Designing a minibinder against Bombilactobacillus Endonuclease III

A site that mixes charged side chains, histidines and exposed backbone with a few hydrophobic patches poses a chemical problem: a binder must cover the patches while compensating the polar groups for the water it displaces. Here that site lay on Endonuclease III from Bombilactobacillus, and the binder had 65 residues. All structures and binding effects below were computed, and only experiments could confirm them.

Target sequence: MLTDPQIVTAMQMIMDEFPQAGPSLDARTNFQYMISVVLSAQTTDKAVNKITPKLFQKYPNPEDLAQATVPEVEELIKSIGLYHNKARHIIACAQEVLANFGGEVPHTKKELTTLSGVGTKTANVVLADRFQVPAFAVDTHVSHISQRLHFVAPKSSVQVVEKRVTQALDPKDWIHGHHALIEMGRKYNFNNEAQIKDLPVVRQCDQWEQENQLSD

Starting binder: MKLSDFTKKQLEELKQLIEFAEKFKTEQEYEDFVFMLDEDGFDKDVIEYFKENYGFEGGKLIRIR

The predicted pose of the binder on its target:
């Protein structure tokens, strides 16, 4: 496994390749952004951005979405996967924001994860992108790259990946580091060795892993 | 837990998971789906049942129990 300094150097190489990495979901408000992240589960940001203009034209704020019916929301979001549960979740989430947080998106992980449809990954993304709270969200891109670059063992959980990278990387780099890993995973398929084996960061991390095993 | 123990809502959630996973063409898509599944707000017993009774083989979702 890579050491803390080796992870930091690898992450700096990735962030340098993607200096403008940032959020790709379109939203005008913190509420709309949180709803968009909930909708993005198991789908693409492009697919979500195609449906959110009409969704937020009709239901721009928690007060409006909380009063929507499930069939009305389903009709607006039916092109994305898992839309039956997503419709129920975002209506409930709007109701909970009104009832428990005065109509404002809360800005702690504990409070955010009480909301319907908001798990740890969603809470971390909202904290990072809307509140500039240092957080490191783990999705499949972050997980595949972290495993392939020897930051963590193969098949490591979301929690193991989050812990290992945040242990090594300074909090000031968590937000950019997260987005840079996602951009790297979009540009290169880390499940296809032919695409990645010659990338500078991959070669460097493979060399360090070999050196670390010899030093043990 | 058996299907006979599930509420109507739990059965609807299970149906959604099956239908969504039936669209996958590669084992990697299936593994990625399962990896993030606990983040998507589905009932924990439904998720457990799905993981225990379904798998992915030969480019398709299969029932394994």
């Amino acid at each position: 496994m890579l050491t803390d300094p080796q992870i930091v150097t690898a992450m700096q190489m990735i962030m340098d390749e993607f200096p403008q990495a940032g959020p790709s979901l379109d939203a005008r408000t913190n509420f709309q952004y949180m709803i968009s992240v909930v909708l993005s589960a198991q789908t693409t940001d492009k697919a979500v951005n195609k449906i959110t203009p009409k969704l937020f034209q009709k239901y721009p704020n928690p007060e409006d979405l909380a009063q929507a019916t499930v069939p009305e929301v389903e009709e607006l979001i039916k092109s994305i996967g898992l839309y039956h549960n997503k419709a129920r979740h975002i209506i409930a989430c709007a109701q909970e924001v009104l009832a428990n947080f005065g109509g404002e998106v809360p800005h702690t992980k504990k409070e955010l994860t009480t909301l319907s449809g908001v798990g740890t990954k969603t809470a971390n993304v909202v904290l990072a992108d809307r509140f500039q709270v240092p957080a490191f969200a783990v999705d499949t891109h972050v997980s595949h790259i972290s495993q392939r670059l020897h930051f963590v063992a193969p098949k490591s959980s979301v929690q193991v990946v989050e812990k290992r990278v945040t242990q090594a990387l300074d909090p000031k780099d968590w937000i950019h580091g997260h987005h840079a890993l996602i951009e790297m995973g979009r540009k290169y398929n880390f499940n296809n060795e032919a695409q990645i084996k010659d990338l500078p960061v991959v070669r460097q991390c493979d060399q360090w892993e070999q050196e670390n095993q010899l030093s043990d | 837990m058996k299907l006979s123990d599930f509420t109507k809502k739990q059965l609807e959630e299970l149906k959604q998971l099956i239908e969504f996973a039936e669209k996958f063409k590669t084992e990697q898509e299936y593994e990625d789906f399962v990896f993030m599944l606990d983040e998507d707000g589905f009932d924990k017993d439904v998720i457990e049942y799905f993981k225990e009774n379904y798998g992915f083989e030969g480019g398709k979702l299969i029932r394994i129990r």

In the starting model, the binder's first helix lay against target L82, H84 and N85, its second helix ran past target K121, T140, H144 and V158, and the following loop reached target Q42 and H89. Each candidate made several changes to the running best binder.

Candidate 1 combined E13Q, Q16I and D40S. Binder E13 had rested on target N85, Q16 had touched target H84 and hydrogen-bonded to N85, and D40 had hydrogen-bonded to target Q42. Predicted affinity was far lower. No reliable pose emerged, so the loss of those hydrogen bonds was only a possible cause.

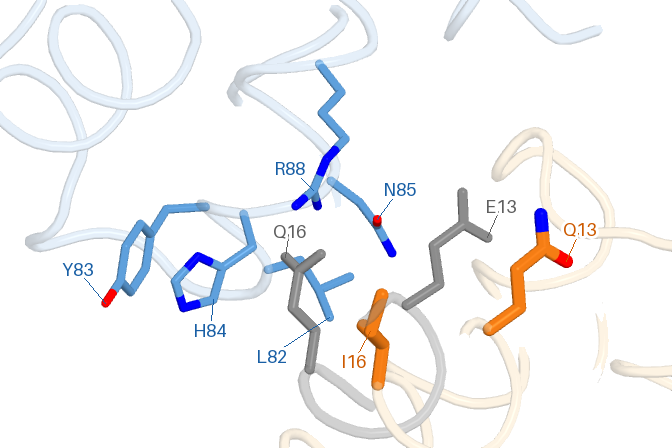
Binder Q16I and E13Q near target H84, N85 and R88, with old side chains gray, new ones orange and target residues blue. Only one of the repeated predictions is pictured each time, with dashes for its possible hydrogen bonds; some don't hold up in repeat predictions, and the text doesn't count them.

Candidate 2 paired Q16Y, at the glutamine that met target H84 and N85, with I62V, at a strand position without lasting target contact. The pair was predicted to be beneficial and was carried forward. Binder Y16 lay against target H84 and gave up the hydrogen bonds to N85, while the E13 backbone gained one there. Packing an aromatic ring against histidine may have helped, although I62V could also have contributed.

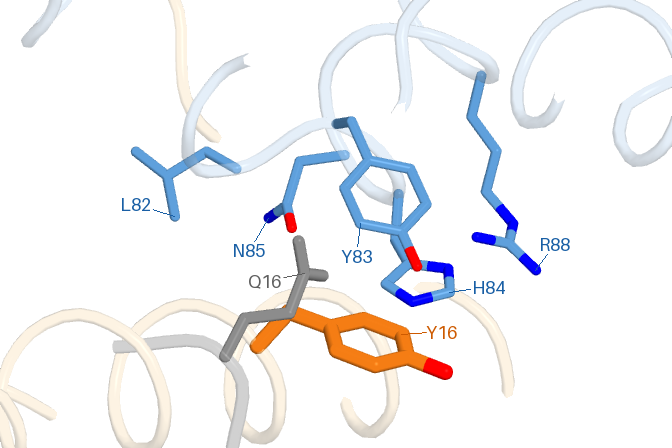
Binder Q16Y beside target H84 and N85.

Candidate 3 introduced Y16F, L37R and G41A. Binder Y16 had contacted target H84, L37 had grazed target Q42, and G41 had brushed target H89 and the G117 to G119 loop. These changes were predicted to destabilize the complex severely. The binder could not be placed with confidence, leaving no contacts to explain why.

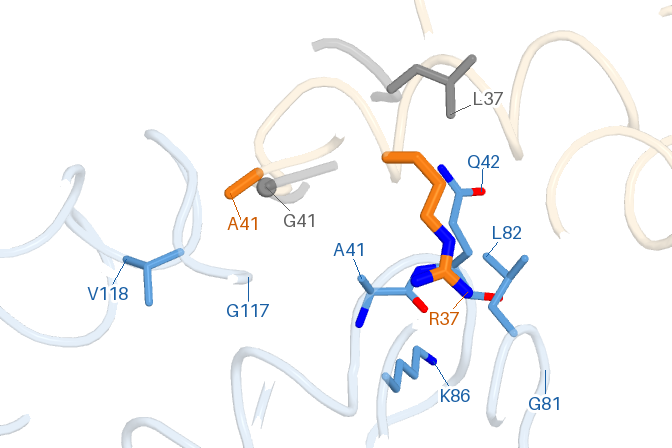
Binder L37R and G41A, overlaid on the earlier pose, near target Q42, L82 and G117.

Candidate 4 altered the first helix with E12K, Y16W and F20T. The old residues had, respectively, formed a salt bridge with target R88, touched H84, and covered Q42, G81 and L82. The set was predicted to be highly damaging. No dependable pose was found, but lysine might repel the arginine, and threonine would probably cover less surface than phenylalanine.

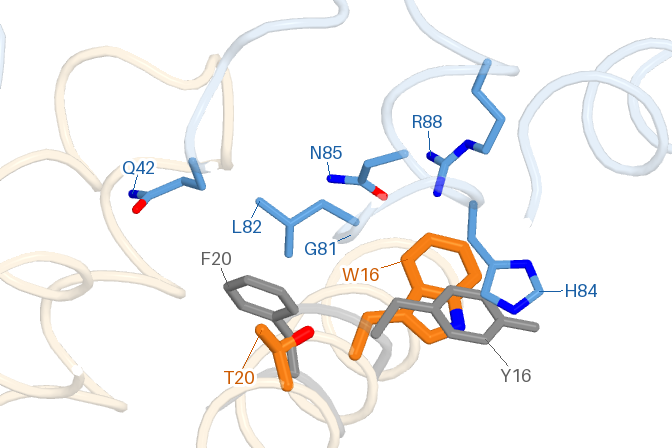
Binder Y16W and F20T with target Q42, L82 and H84.

Candidate 5 carried E12L and F35M. Binder E12 had paired with target R88, and F35 had sat against target S143, S157 and V158. Predicted affinity was higher, making this the running best. Binder L12 only skimmed target N85 and R88, while M35 nestled among target T140, S143 and V158. Flexible methionine may have fitted better, and leucine favors helices, but neither change was tested alone.

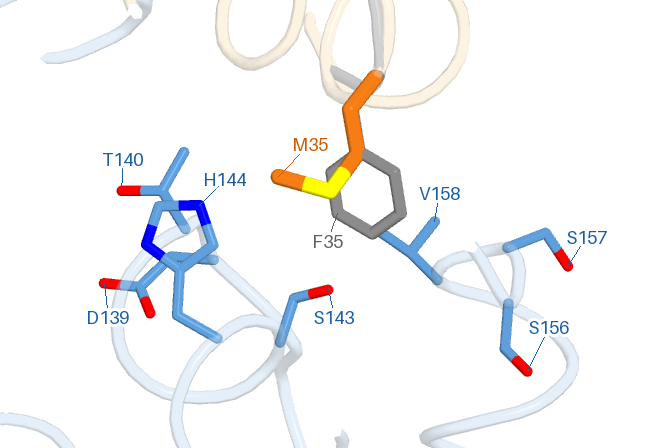
Binder F35M among target T140, S143 and V158.

Candidate 6 brought together L12E, Y16D and M36D. Binder L12 had lightly touched target N85 and R88, Y16 had met target H84, and M36 had lain across target K121, D139 and T140. The combination was predicted to be strongly deleterious. Salt bridges formed from binder E12 to target R88 and from binder D36 to target K121, while D16 hydrogen-bonded to the target N85 backbone. These gains perhaps could not repay the removal of large side chains and the cost of stripping water from carboxylates.

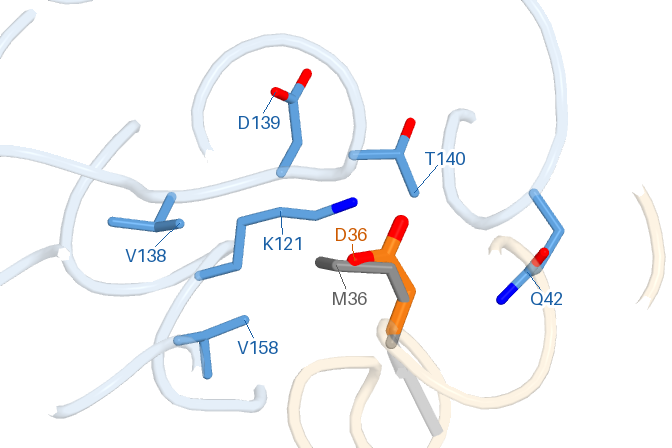
Binder M36D facing target K121, D139 and T140.

Candidate 7 changed the second helix through D32K, F33N and M35W. Binder D32 had hydrogen-bonded to target H144, F33 had held target Q42 through packing and a backbone hydrogen bond, and M35 had contacted target T140, S143 and V158. Predicted affinity was much lower. Both hydrogen bonds disappeared, and binder W35 did not reach target T140, suggesting that several losses added up.

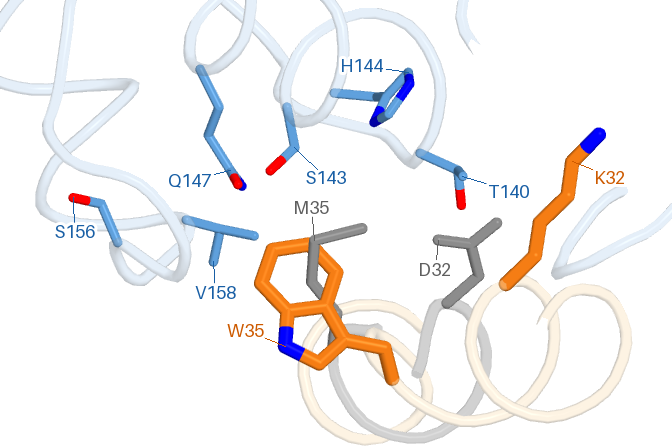
Binder M35W and D32K near target T140, S143, H144 and V158.

Candidate 8 comprised E13K, Y16L and F20K. In the running best, E13 formed a salt bridge with target R88 and a hydrogen bond with H89, while binder Y16 and F20 covered target H84 and the L82 patch. A large destabilization of the complex was predicted, with no trustworthy pose. Charge reversal beside the arginine and removal of both rings were plausible causes.

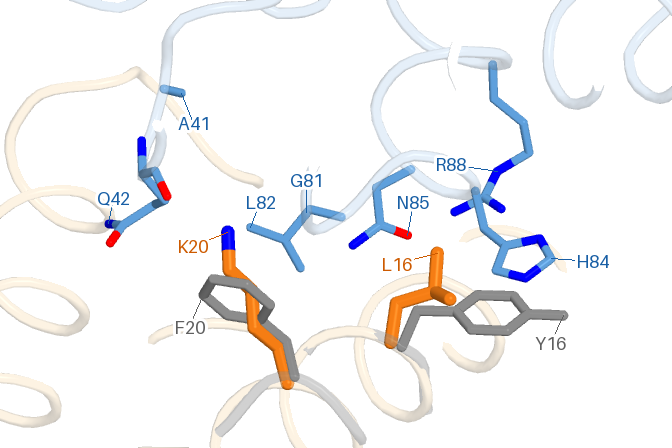
Binder F20K and Y16L, superimposed on the earlier pose, beside target Q42, L82 and H84.

Candidate 9 tested F20L, D32E and M35Y. The outgoing residues had, respectively, spanned target Q42, G81 and L82, bonded to H144, and touched T140, S143 and V158. Together the changes were predicted to be very damaging. Binder Y35 gained hydrogen bonds to target S143 and the backbone of S156 and V158, but L20 kept only target L82, and E32 lost the bond to target H144. The new bonds apparently could not offset the losses.

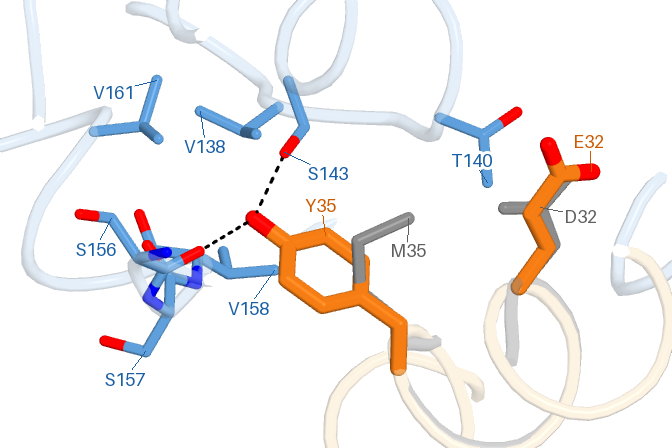
Binder M35Y and D32E alongside target T140, S143, S156 and V158.

Candidate 10 contained E13Y, L37S and E39N. Binder E13 had engaged target R88 and H89, L37 had brushed target Q42, and E39 had touched target V158 and hydrogen-bonded to Q159. Predicted affinity fell far below that of the running best. The pose was uncertain, though removing acidic groups may have weakened attraction to the target's basic residues.

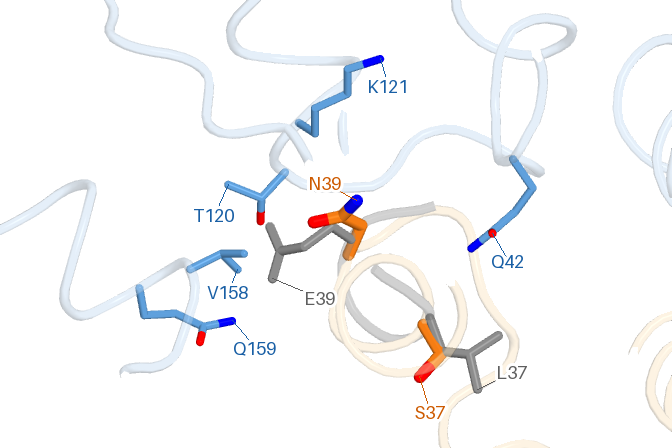
Binder E39N and L37S, placed on the earlier pose, near target Q42, V158 and Q159.

Candidate 11 made the changes E13L, F33M and F42M. Binder E13 had bonded to target R88 and H89, F33 had held target Q42, and the loop residue F42 had leaned on target L82, N85 and H89. This set was predicted to be severely deleterious. Without a credible pose, the effect could not be traced to particular contacts.

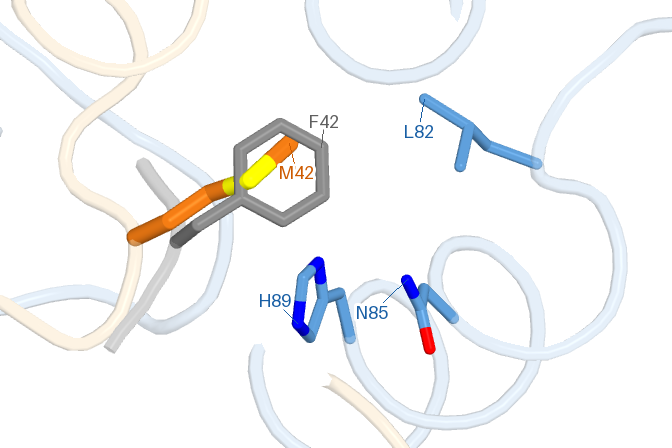
Binder F42M, overlaid on the earlier pose, with target L82, N85 and H89.

Candidate 12 combined L12D, Y16D and F20K, replacing residues that had, respectively, grazed target N85 and R88, rested on H84, and covered the L82 patch. Its predicted affinity was far lower. Binder D12 formed a salt bridge with target R88, and D16 and K20 hydrogen-bonded to the target backbone at N85 and Q42, while binder F42 lost target H89. Charged groups seemed poor substitutes for aromatic packing, even when they found partners.

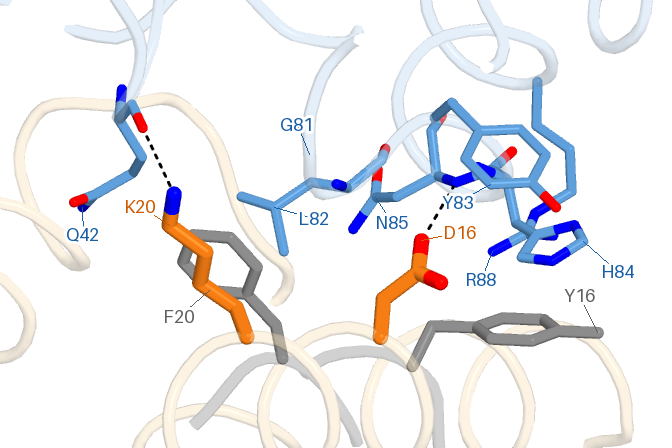
Binder Y16D and F20K next to target Q42, L82, H84 and N85.

Candidate 13 consisted of L12E, Y16F and G41A. Binder L12 had skimmed target R88, Y16 had touched target H84, and G41 had lain near the target G117 loop. The changes were predicted to destabilize the complex greatly. Binder E12 paired with target R88, F16 retained target H84, and binder A41 met target G117, but binder E13 and F42 both lost their contacts with target H89. The added methyl group may have shifted the binder's loop, although the missing tyrosine hydroxyl or the restored glutamate could also have mattered.

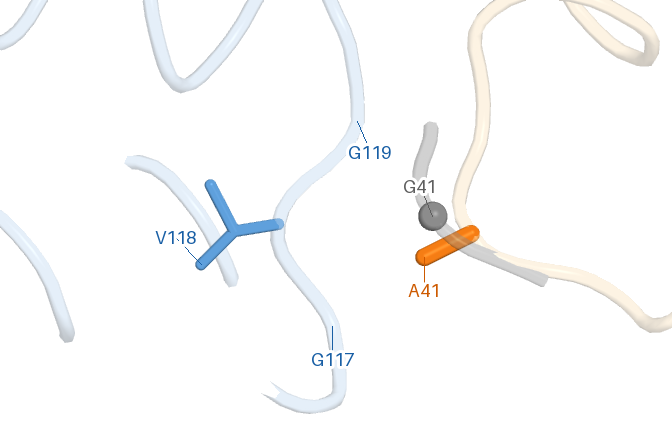
Binder G41A beside target G117, V118 and G119.

Candidate 14 introduced K9L, E39D and I47T. Binder K9 had only brushed target R88, E39 had contacted target V158 and Q159, and I47, in the third helix, had no persistent target partner. The set was predicted to be advantageous and became the running best. Binder D39 kept the hydrogen bond to target Q159 and added a backbone-to-backbone bond with K121, while L9 and T47 gained no contacts. The shorter acid may have let the backbones approach, and removing lysine may have eased repulsion from target R88, but these effects were not separated.

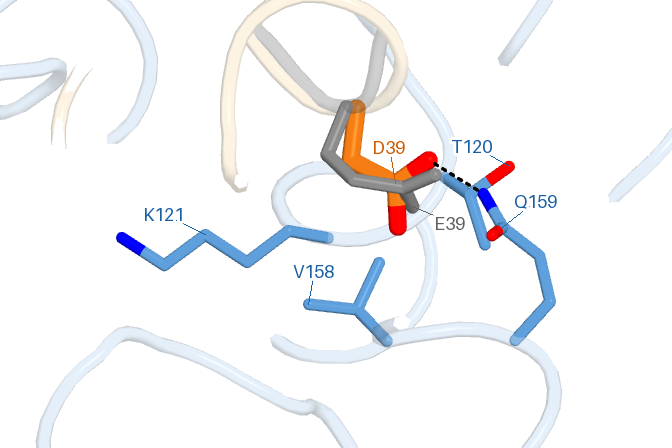
Binder E39D with target T120, K121, V158 and Q159.

Candidate 15 carried E31R, D32E and M35I. Binder E31 had formed a salt bridge with target K155, D32 had bonded to target H144, and M35 had fitted against target T140, S143 and V158. Predicted affinity was lower. The salt bridge and hydrogen bond vanished, and binder I35 made only glancing contacts. As in candidate 9, glutamate failed to replace D32 at target H144, suggesting that length mattered even with charge preserved.

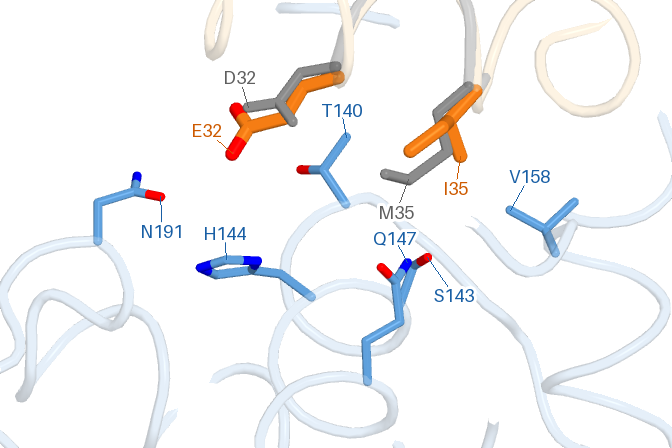
Binder M35I and D32E near target T140, S143, H144 and V158.

Candidate 16 paired L12M with L17F. Binder L12 had grazed target N85 and R88, and L17 had rested against target L82. The pair was predicted to be deleterious. Both new residues touched the target only lightly, and binder E13 lost its salt bridge to target R88 and its backbone bond to N85. The bulkier ring perhaps nudged the first helix out of position.

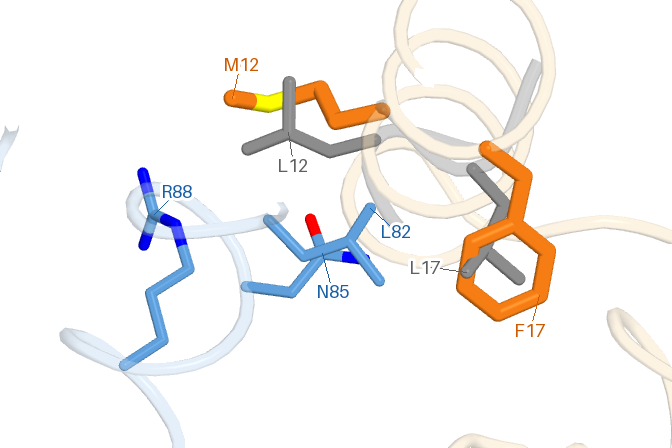
Binder L17F and L12M beside target L82, N85 and R88.

The overall best was candidate 14, which had accumulated K9L, E12L, Q16Y, F35M, E39D, I47T and I62V. Its modelled interface was confident, and its predicted affinity was far higher than that of the starting binder.

Final binder: MKLSDFTKLQLLELKYLIEFAEKFKTEQEYEDFVMMLDDDGFDKDVTEYFKENYGFEGGKLVRIR

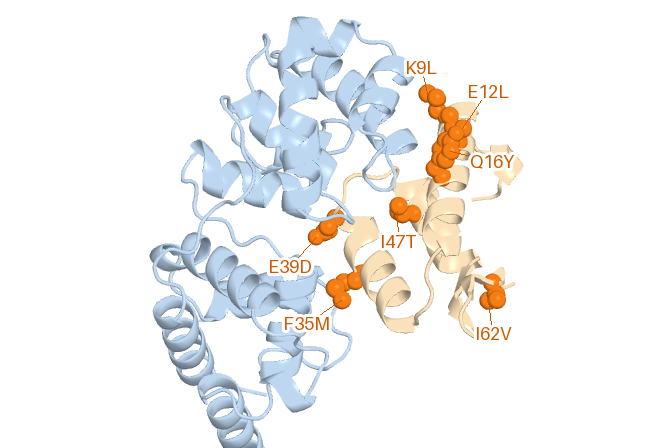
The whole final complex, with the target pale blue, the binder pale orange and side chains that differ from the start as orange spheres.

Since changes always came in groups, preferences at single positions remained inferences. Around target L82, H84 and H89, the predictions favored aromatic and hydrophobic cover from binder Y16, L17, F20 and F42. Along target K121, T140 and V158, they favored flexible methionines at binder positions 35 and 36. Acids were favored at particular places: binder E13 by target R88 and H89, E31 by target K155, and the shorter D32 and D39 by target H144 and Q159. Binder F33 and D40 held target Q42, Q28 bonded to target H144, and the small G41 met the backbone of target G117.

The predictions disfavored sets that put charges at binder positions 16, 20 or 36, removed the acid at 13, lengthened the side chain at 32, enlarged G41, or placed a bulky or branched residue at 35. At position 12 they favored designs with leucine, even though an acid there could pair with target R88. Overall, they favored keeping close packing and well-placed polar bonds over adding salt bridges or hydrogen bonds at their expense.